# Designing a minibinder against a Deinococcus DUF309 protein

A tryptophan stood out at this site, its broad indole ring presented by a helix to an approaching binder. It belonged to the target, a DUF309 domain-containing protein from Deinococcus, and the binder was a helical miniprotein of 81 residues. All structures and binding outcomes here came from a prediction model, and nothing was measured at the bench.

Target sequence: MFTAADQQAFEEGVRLFDVGQWWEAHEAWEGPWLTAQGPDRAFLQALILLAAALHRRWHYGSLTHRNFHKAVKYLDTLPDEYGGVQLAHLRAAVWDALHTPDVFPRIPRQP

Starting binder: SKEELKKFLEKKFDSKIYYLFQLIKNKKLDEAEKTQKKIKAELKVDSPGLSPTTAEYFKFALDSAALEIEAGRAAQAAAAQ

Structure prediction before any mutation:
């Protein structure tokens, strides 16, 4: 799926996301996203938009969820599990976190 | 350096957009509208110094602020009746 370098950047973004460093997570995923194609690109785009949604909600205090709804359009093109991530669970966890302060959703990896 | 400029612009627009959203939160909608338009114009000038995803993120945040301003105006107009 990814080159070794792109896989490392993906995993770093997951680590950053899981500790609530959402701006940094989106930056980590940008590199792999620039060269990704097809479903891989939609997958990374969705992750970037979900991180952006959390950052905008809790850093700026925005009450619109346009980044989340845009991410859902990309997620709708993907299976409920993709790239080792349970995307349906991620979508639900991020939506909850947008409405609950001090919640840091984790990327739900395959058991 | 290019990296120094990028980090400066990121902090500049992050601070300005943060301030804009505080104006909206505090219902200062006329000031927020003027501020949103000013920041949007500045971003057009400065966006070559930002990465493409960062420039798009700030642009989308500014577009969302415009929507929140219009929603605030509609709520104030409804409350006046």
């Amino acid at each position: 799926m990814f080159t070794a370098a792109d896989q490392q950047a993906f995993e770093e973004g997951v680590r950053l996301f899981d500790v609530g460093q959402w701006w940094e997570a989106h930056e980590a995923w940008e590199g792999p996203w620039l060269t990704a194609q097809g479903p891989d690109r939609a997958f990374l785009q969705a992750l970037i938009l979900l991180a952006a949604a959390l950052h905008r909600r809790w850093h700026y205090g925005s009450l619109t969820h346009r980044n989340f709804h845009k991410a859902v359009k990309y997620l709708d093109t993907l299976p409920d599990e993709y790239g080792g991530v349970q995307l349906a669970h991620l979508r639900a966890a991020v939506w909850d976190a947008l409405h609950t302060p001090d919640v840091f959703p984790r990327i739900p990896r395959q058991p | 350096s290019k990296e120094e400029l990028k980090k400066f612009l990121e902090k500049k627009f992050d601070s300005k957009i943060y301030y804009l959203f505080q104006l909206i939160k505090n219902k200062k909608l006329d000031e927020a509208e003027k501020t949103q338009k000013k920041i949007k114009a500045e971003l057009k000038v400065d966006s070559p110094g930002l990465s493409p995803t960062t420039a798009e993120y700030f642009k989308f945040a500014l577009d969302s602020a415009a929507l929140e301003i219009e929603a605030g105006r509609a709520a104030q107009a409804a409350a006046a009746q």

The tryptophan was the target's W23. The site also included the target's E30 and W33, an aromatic group of H55, H59 and Y60, a loop from S62 to T64, and the basic residues R56, R66 and K70. The binder met them with its first and third helices. Each variant was built on, and compared with, the current lead, initially the starting binder. All mutations were in the binder.

## Along the third helix

L67V left predicted affinity essentially unchanged. The leucine had rested against the target's R66, while the shorter valine only grazed R66 and T64. That packing apparently contributed little, and the starting binder remained the lead.

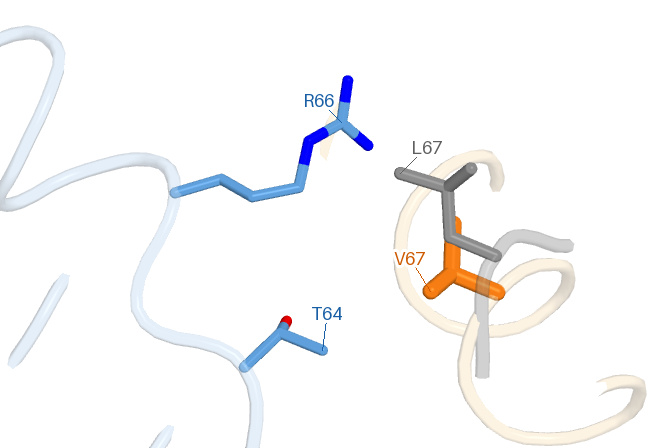
L67V beside the target's T64 and R66, with the old side chain in gray, the new one in orange and target residues in blue. In every panel, a dashed line is a polar contact in that particular model; only those that persist from model to model count as bonds in the text.

T53S+Y57N was strongly disfavored by the calculation. The binder's T53 had hydrogen bonded to the target's E30 and packed against E30 and W33. Its Y57 had nestled among the target's W23, A52, H55 and Y60, with a hydrogen bond to H55. The variant could not be placed reliably, so its contacts were unknown. Losing a methyl group and an aromatic ring plausibly removed too much packing surface, but the two effects could not be separated.

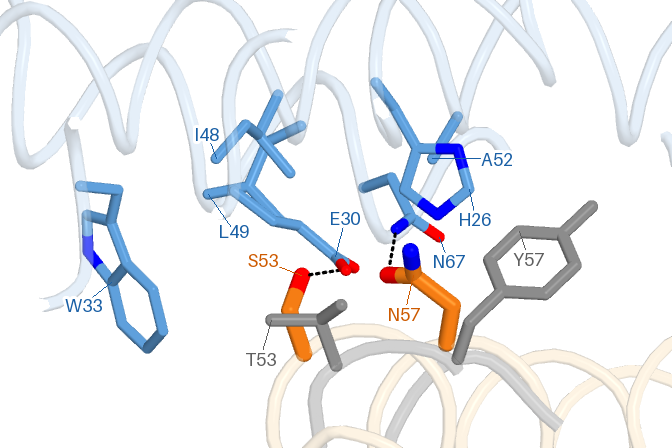
T53S+Y57N, with target residues including H26, E30, W33 and A52.

E68N was predicted to destabilize the complex. The glutamate had hydrogen bonded to the target's S62 and T64 and to the backbone of L63 and T64. No dependable binding geometry emerged for the variant. Asparagine is shorter and neutral, so it probably could not reproduce the carboxylate's hold on this loop.

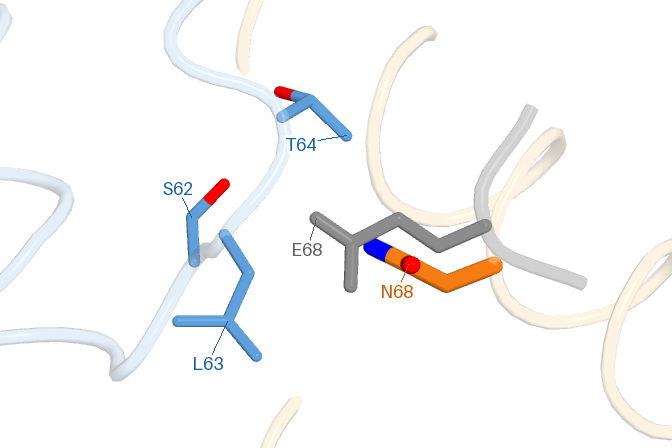
E68N at the target's S62, L63 and T64.

With T54Y, predicted affinity decreased sharply. The small threonine had sat against the target's W23, and the model found no convincing arrangement with tyrosine in its place. Two aromatic rings can stack well, but only given room, and crowding was the likely problem here.

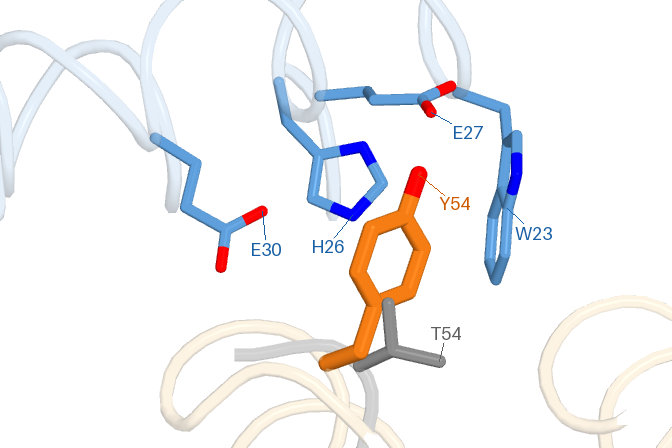
T54Y near the target's W23, H26, E27 and E30.

A61L was also predicted to destabilize the complex severely. The alanine had made only glancing contact with the target's R56 and Y60, and the leucine variant's placement was uncertain. A lightly contacting residue need not have space beside it, and a leucine may have wedged the surfaces apart.

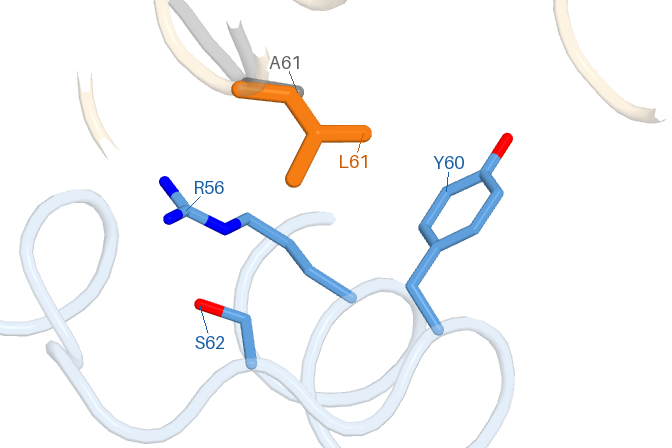
A61L among the target's R56, Y60 and S62.

The calculation disfavored E68T, which again yielded no trustworthy model of the complex. Threonine has a hydroxyl, but holds it close to the backbone, probably too far from the target loop that the glutamate had reached. The lead was still the starting binder.

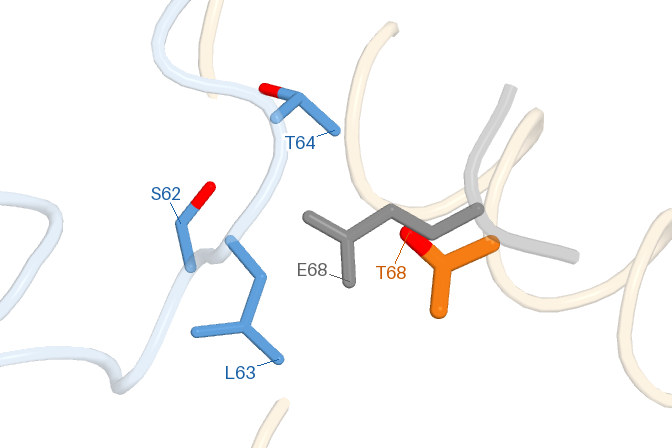
E68T facing the target's S62, L63 and T64.

## The basic patch and its surroundings

F60D produced a large increase in predicted affinity. The binder's phenylalanine had lain against the target's R66 and N67, with a backbone hydrogen bond to R56. The aspartate packed on R56 and formed salt bridges with the target's R66 and K70. Nearby, the binder's D63 gained a salt bridge to the target's R66, its Y57 a backbone hydrogen bond to R56, and its S64 switched a hydrogen bond from R66 to T64. The binder's D14 lost its packing on the target's H59. A carboxylate seemed to suit this positively charged surface much better than a hydrophobic ring, and F60D became the current lead.

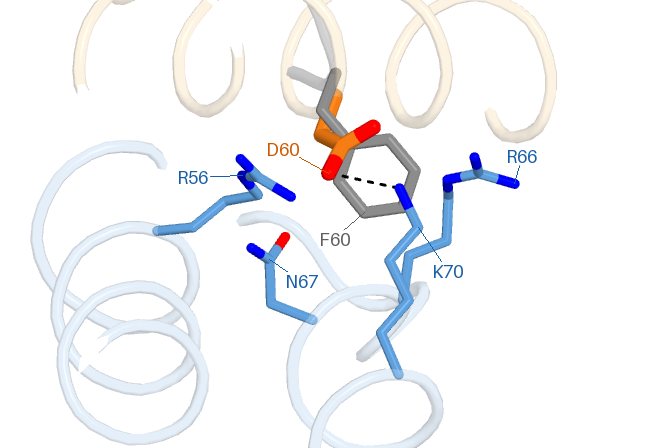
F60D with the target's R56, R66, N67 and K70.

On that background, E68M lowered predicted affinity. The glutamate had packed along the target's loop and hydrogen bonded to S62 and the L63 backbone, whereas methionine merely leaned on S62. A new hydrogen bond from the binder's S64 to the target's S62, and restored packing of its D14 on H59, did not compensate. Since methionine has ample length, the three substitutions together suggested that this position needed both reach and a good hydrogen bond acceptor.

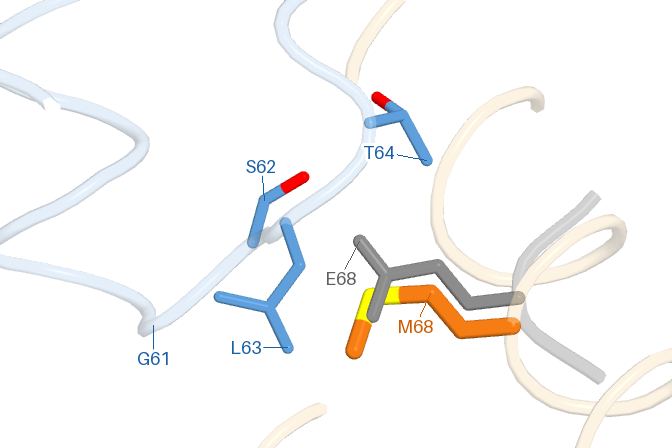
E68M against the target's loop from G61 to T64.

F21Y+F58L was disfavored as well. Tyrosine preserved the phenylalanine's packing on the target's Y60 and S62, but leucine at binder position 58 lost contact with the target's W23 and only brushed Y60. The binder's S64 gained a hydrogen bond to the target's S62, while its Y18 no longer packed on H59 and its D63 lost the salt bridge to R66. The missing ring against W23 was a plausible cause, though neither mutation was tested alone.

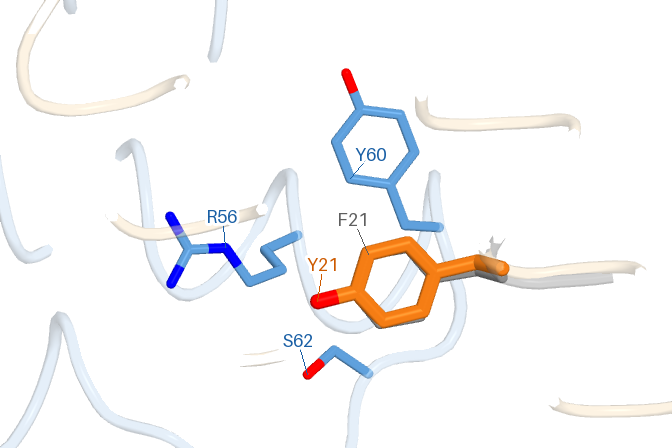
F21Y, from the variant F21Y+F58L, near the target's R56, Y60 and S62.

T54S made no appreciable difference in the calculation and was not adopted. Serine packed on the target's W23 as threonine had. Alongside the tyrosine result, this suggested that a small side chain was enough and the methyl group was dispensable.

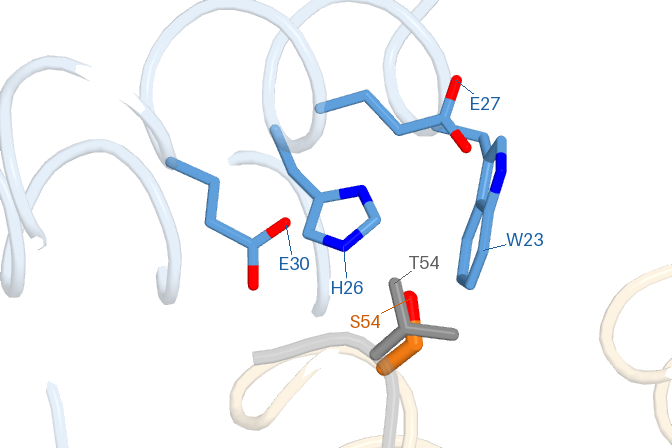
T54S beside the target's W23, H26, E27 and E30.

Predicted affinity also held steady with L67A. In this lead, the leucine only skimmed the target's T64 and R66, and alanine retained just the faint T64 contact. The binder's D60 lost its salt bridge to the target's R66 without an evident penalty. As with valine, position 67 looked peripheral, and the lead kept its leucine.

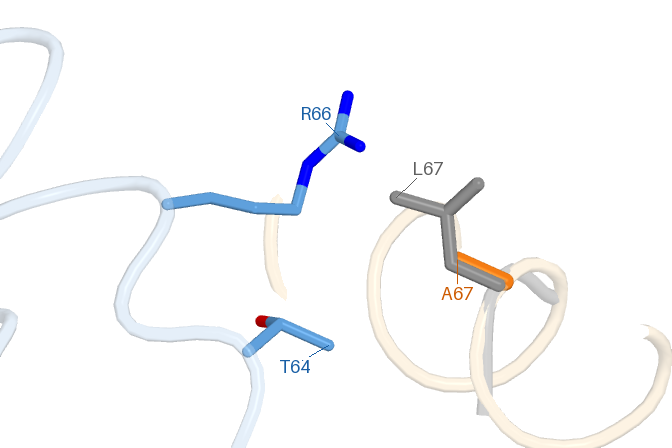
L67A next to the target's T64 and R66.

S64D was predicted to stabilize the complex. The binder's serine had packed against and hydrogen bonded to the target's T64. Aspartate kept those interactions, added salt bridges to the target's R56 and R66, and packed on R66. The binder's D60 gained a backbone hydrogen bond to the target's R66, and its D14 packed on H59 again. Salt bridges from the binder's E56 to the target's K70 and from its D63 to R66 disappeared. An acid one helical turn from the binder's D60 was apparently well placed to engage both arginines. The current lead now carried F60D+S64D.

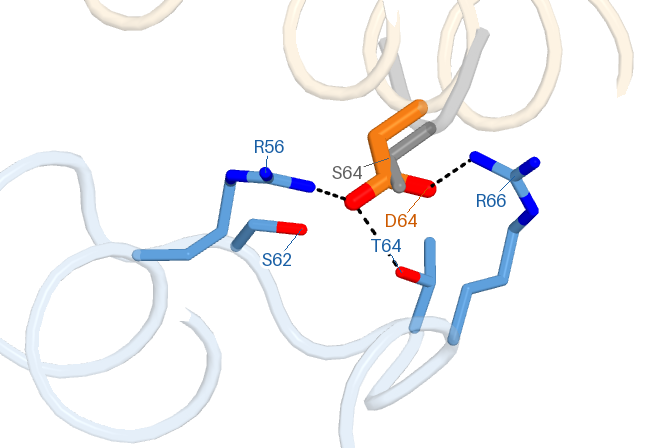
S64D among the target's R56, S62, T64 and R66.

## The connecting loop and first helix

S51A was neutral in the calculation and was not kept. This serine, in the loop before the binder's third helix, had hydrogen bonded to the target's E30, which alanine hardly reached. The bond seemed expendable, perhaps because the binder's T53 also engaged that glutamate.

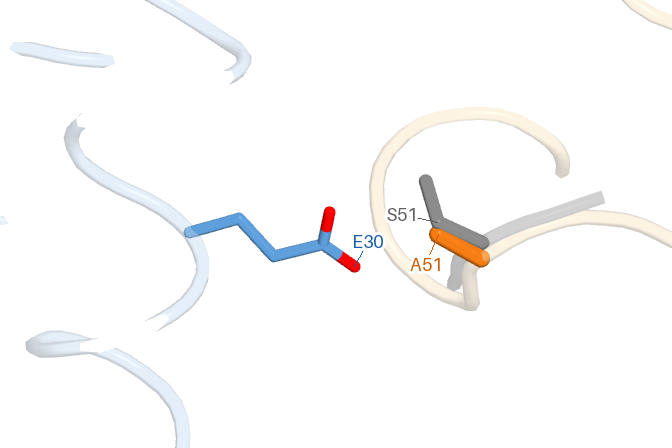
S51A near the target's E30.

The calculation favored Y18K+T54S. Lysine packed on the target's Y60 as the binder's tyrosine had, and serine again took threonine's place against the target's W23, so the contacts did not explain the gain. T54S alone had been neutral on the previous lead, which pointed toward Y18K, although the backgrounds differed and Y18K was never isolated. Lysine can lay its hydrocarbon stem across a ring while keeping its charge in water. Both mutations joined the current lead.

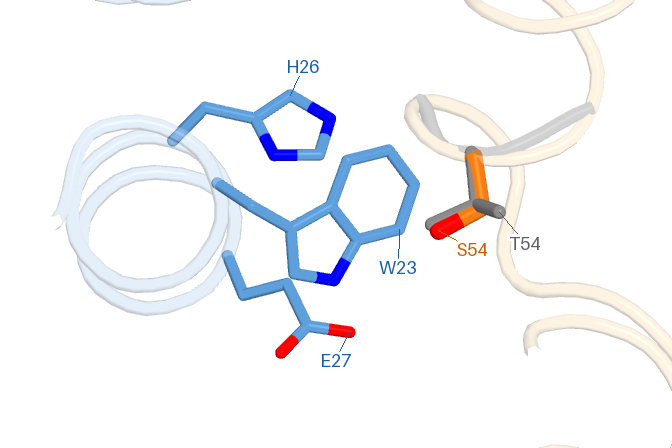
T54S, from the variant Y18K+T54S, with the target's W23, H26 and E27.

D14S caused a steep decrease in predicted affinity. The aspartate had hydrogen bonded to the target's H59 and Y60 and packed on H59. Serine kept only the bond to Y60. A carboxylate can accept hydrogen bonds through both oxygens, and bridging the histidine and tyrosine appeared to be an important anchor for the first helix.

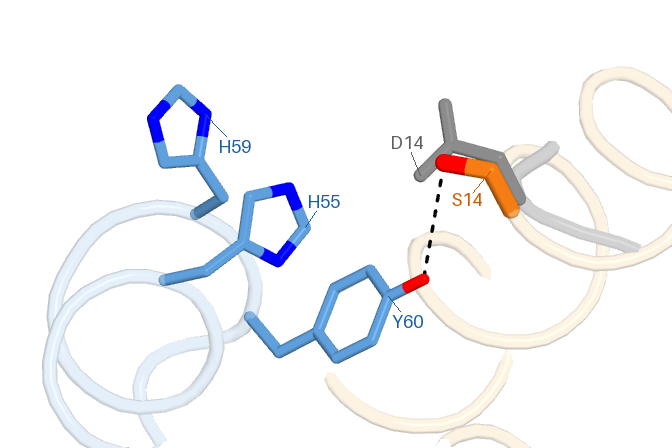
D14S facing the target's H55, H59 and Y60.

D14V+P52R was predicted to destabilize the complex substantially. Valine packed on the target's W23 and made a backbone hydrogen bond with Y60, but the H59 contacts were gone. The binder's P52 had scarcely met the target's E30 and L34. Its arginine replacement made a backbone hydrogen bond with E30 and packed on W33, while bringing positive charge close to the target's R41. The binder's K6 also gained a salt bridge to the target's E27. Losing H59 echoed D14S, but charge repulsion or removal of the proline could have contributed too.

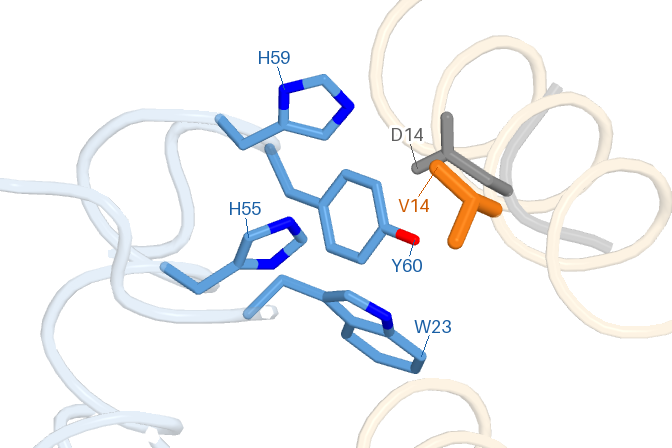
D14V, from the variant D14V+P52R, with the target's W23, H55, H59 and Y60.

## The third helix and its loop revisited

D60E left the predicted stability of the complex about the same. The binder's aspartate had formed salt bridges with the target's R56, R66 and K70, plus a backbone hydrogen bond to R66. Glutamate retained only the bridges to R66 and K70. Negative charge seemed to matter more than exact length, perhaps because arginine and lysine are flexible. Aspartate stayed in the lead.

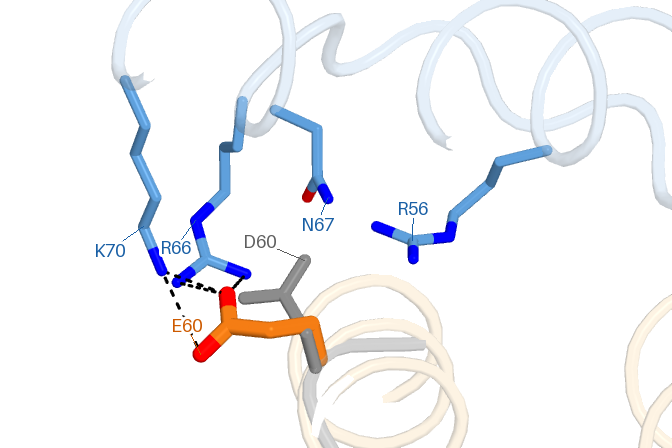
D60E with the target's R56, R66, N67 and K70.

S51N+Y57H was heavily disfavored by the calculation. Asparagine touched the target's E30 without the serine's hydrogen bond. Histidine still packed on the target's W23 and A52 and hydrogen bonded to R56, but lost the tyrosine's hydrogen bond to H55 and its packing on H55, R56 and Y60. Added packing of the binder's D60 and D64 on the target's R56 did not make up for this. Because S51A had been tolerated, the smaller ring at position 57 was the likelier cause, although asparagine could have carried its own cost.

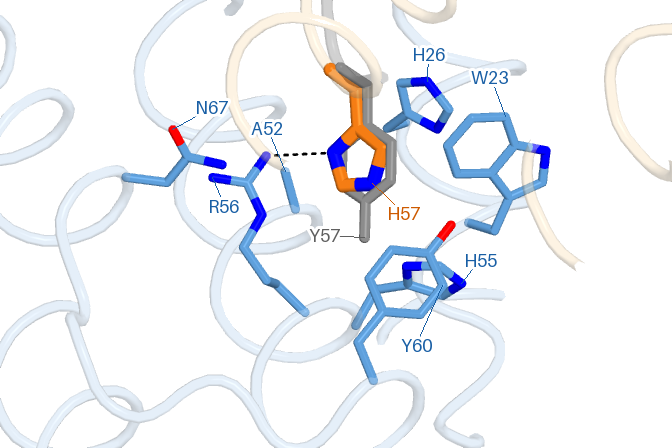
Y57H, from the variant S51N+Y57H, among target residues including W23, A52, H55, R56 and Y60.

With S51V+D64P, predicted affinity dropped greatly, and the model could not settle on a credible complex. The mutations removed the hydroxyl that had bonded to the target's E30 and the carboxylate that had paired with its R56 and R66. Proline also lacks a backbone NH and tends to distort helices. That made D64P the stronger suspect, though its effect was not isolated.

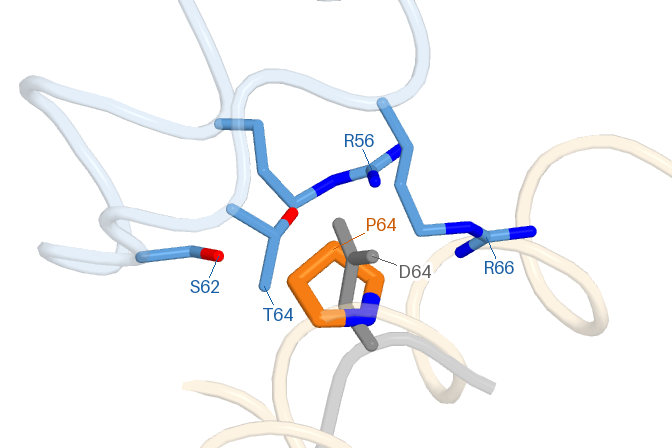
D64P, from the variant S51V+D64P laid onto the lead's pose, with the target's R56, S62, T64 and R66.

## What the target wanted across the interface

The best design was Y18K+T54S+F60D+S64D. It had a confidently modelled interface and much higher predicted affinity than the starting binder.

Best binder: SKEELKKFLEKKFDSKIKYLFQLIKNKKLDEAEKTQKKIKAELKVDSPGLSPTSAEYFKDALDDAALEIEAGRAAQAAAAQ

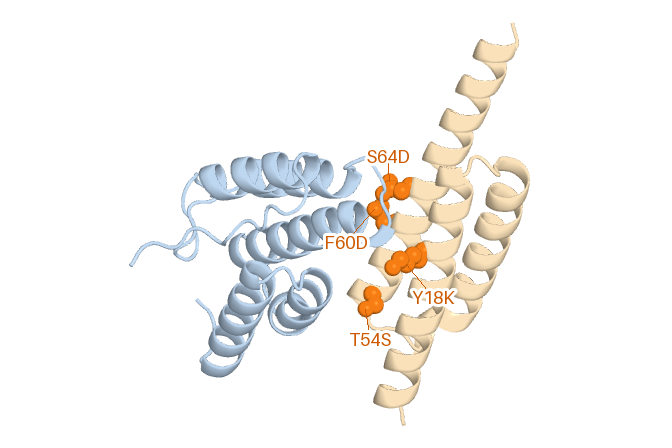
The whole final complex, with the target in pale blue, the binder in pale orange and side chains that differ from the start as orange spheres.

The predictions favored acidic residues facing the target's R56, R66 and K70, with aspartate or glutamate at binder position 60 and aspartate at 64. They also favored keeping the binder's D14 against the target's H59 and Y60, and its E68 reaching the target's S62–T64 loop. Every neutral replacement tried for D14 or E68 was disfavored.

Around the target's W23 and Y60, the calculations supported retaining the binder's Y57 and probably F58, with T53 against the target's E30 and W33, though that evidence came from paired mutations. Small side chains suited the neighboring positions: serine or threonine at 54, and alanine at 61. Lysine at 18 was favored together with serine at 54, while position 67 tolerated smaller residues and 51 tolerated alanine. On these predictions, the things to avoid were bulk at 54 or 61, a smaller side chain at 57, loss of the carboxylates at 14 or 68, and probably proline in the middle of the third helix.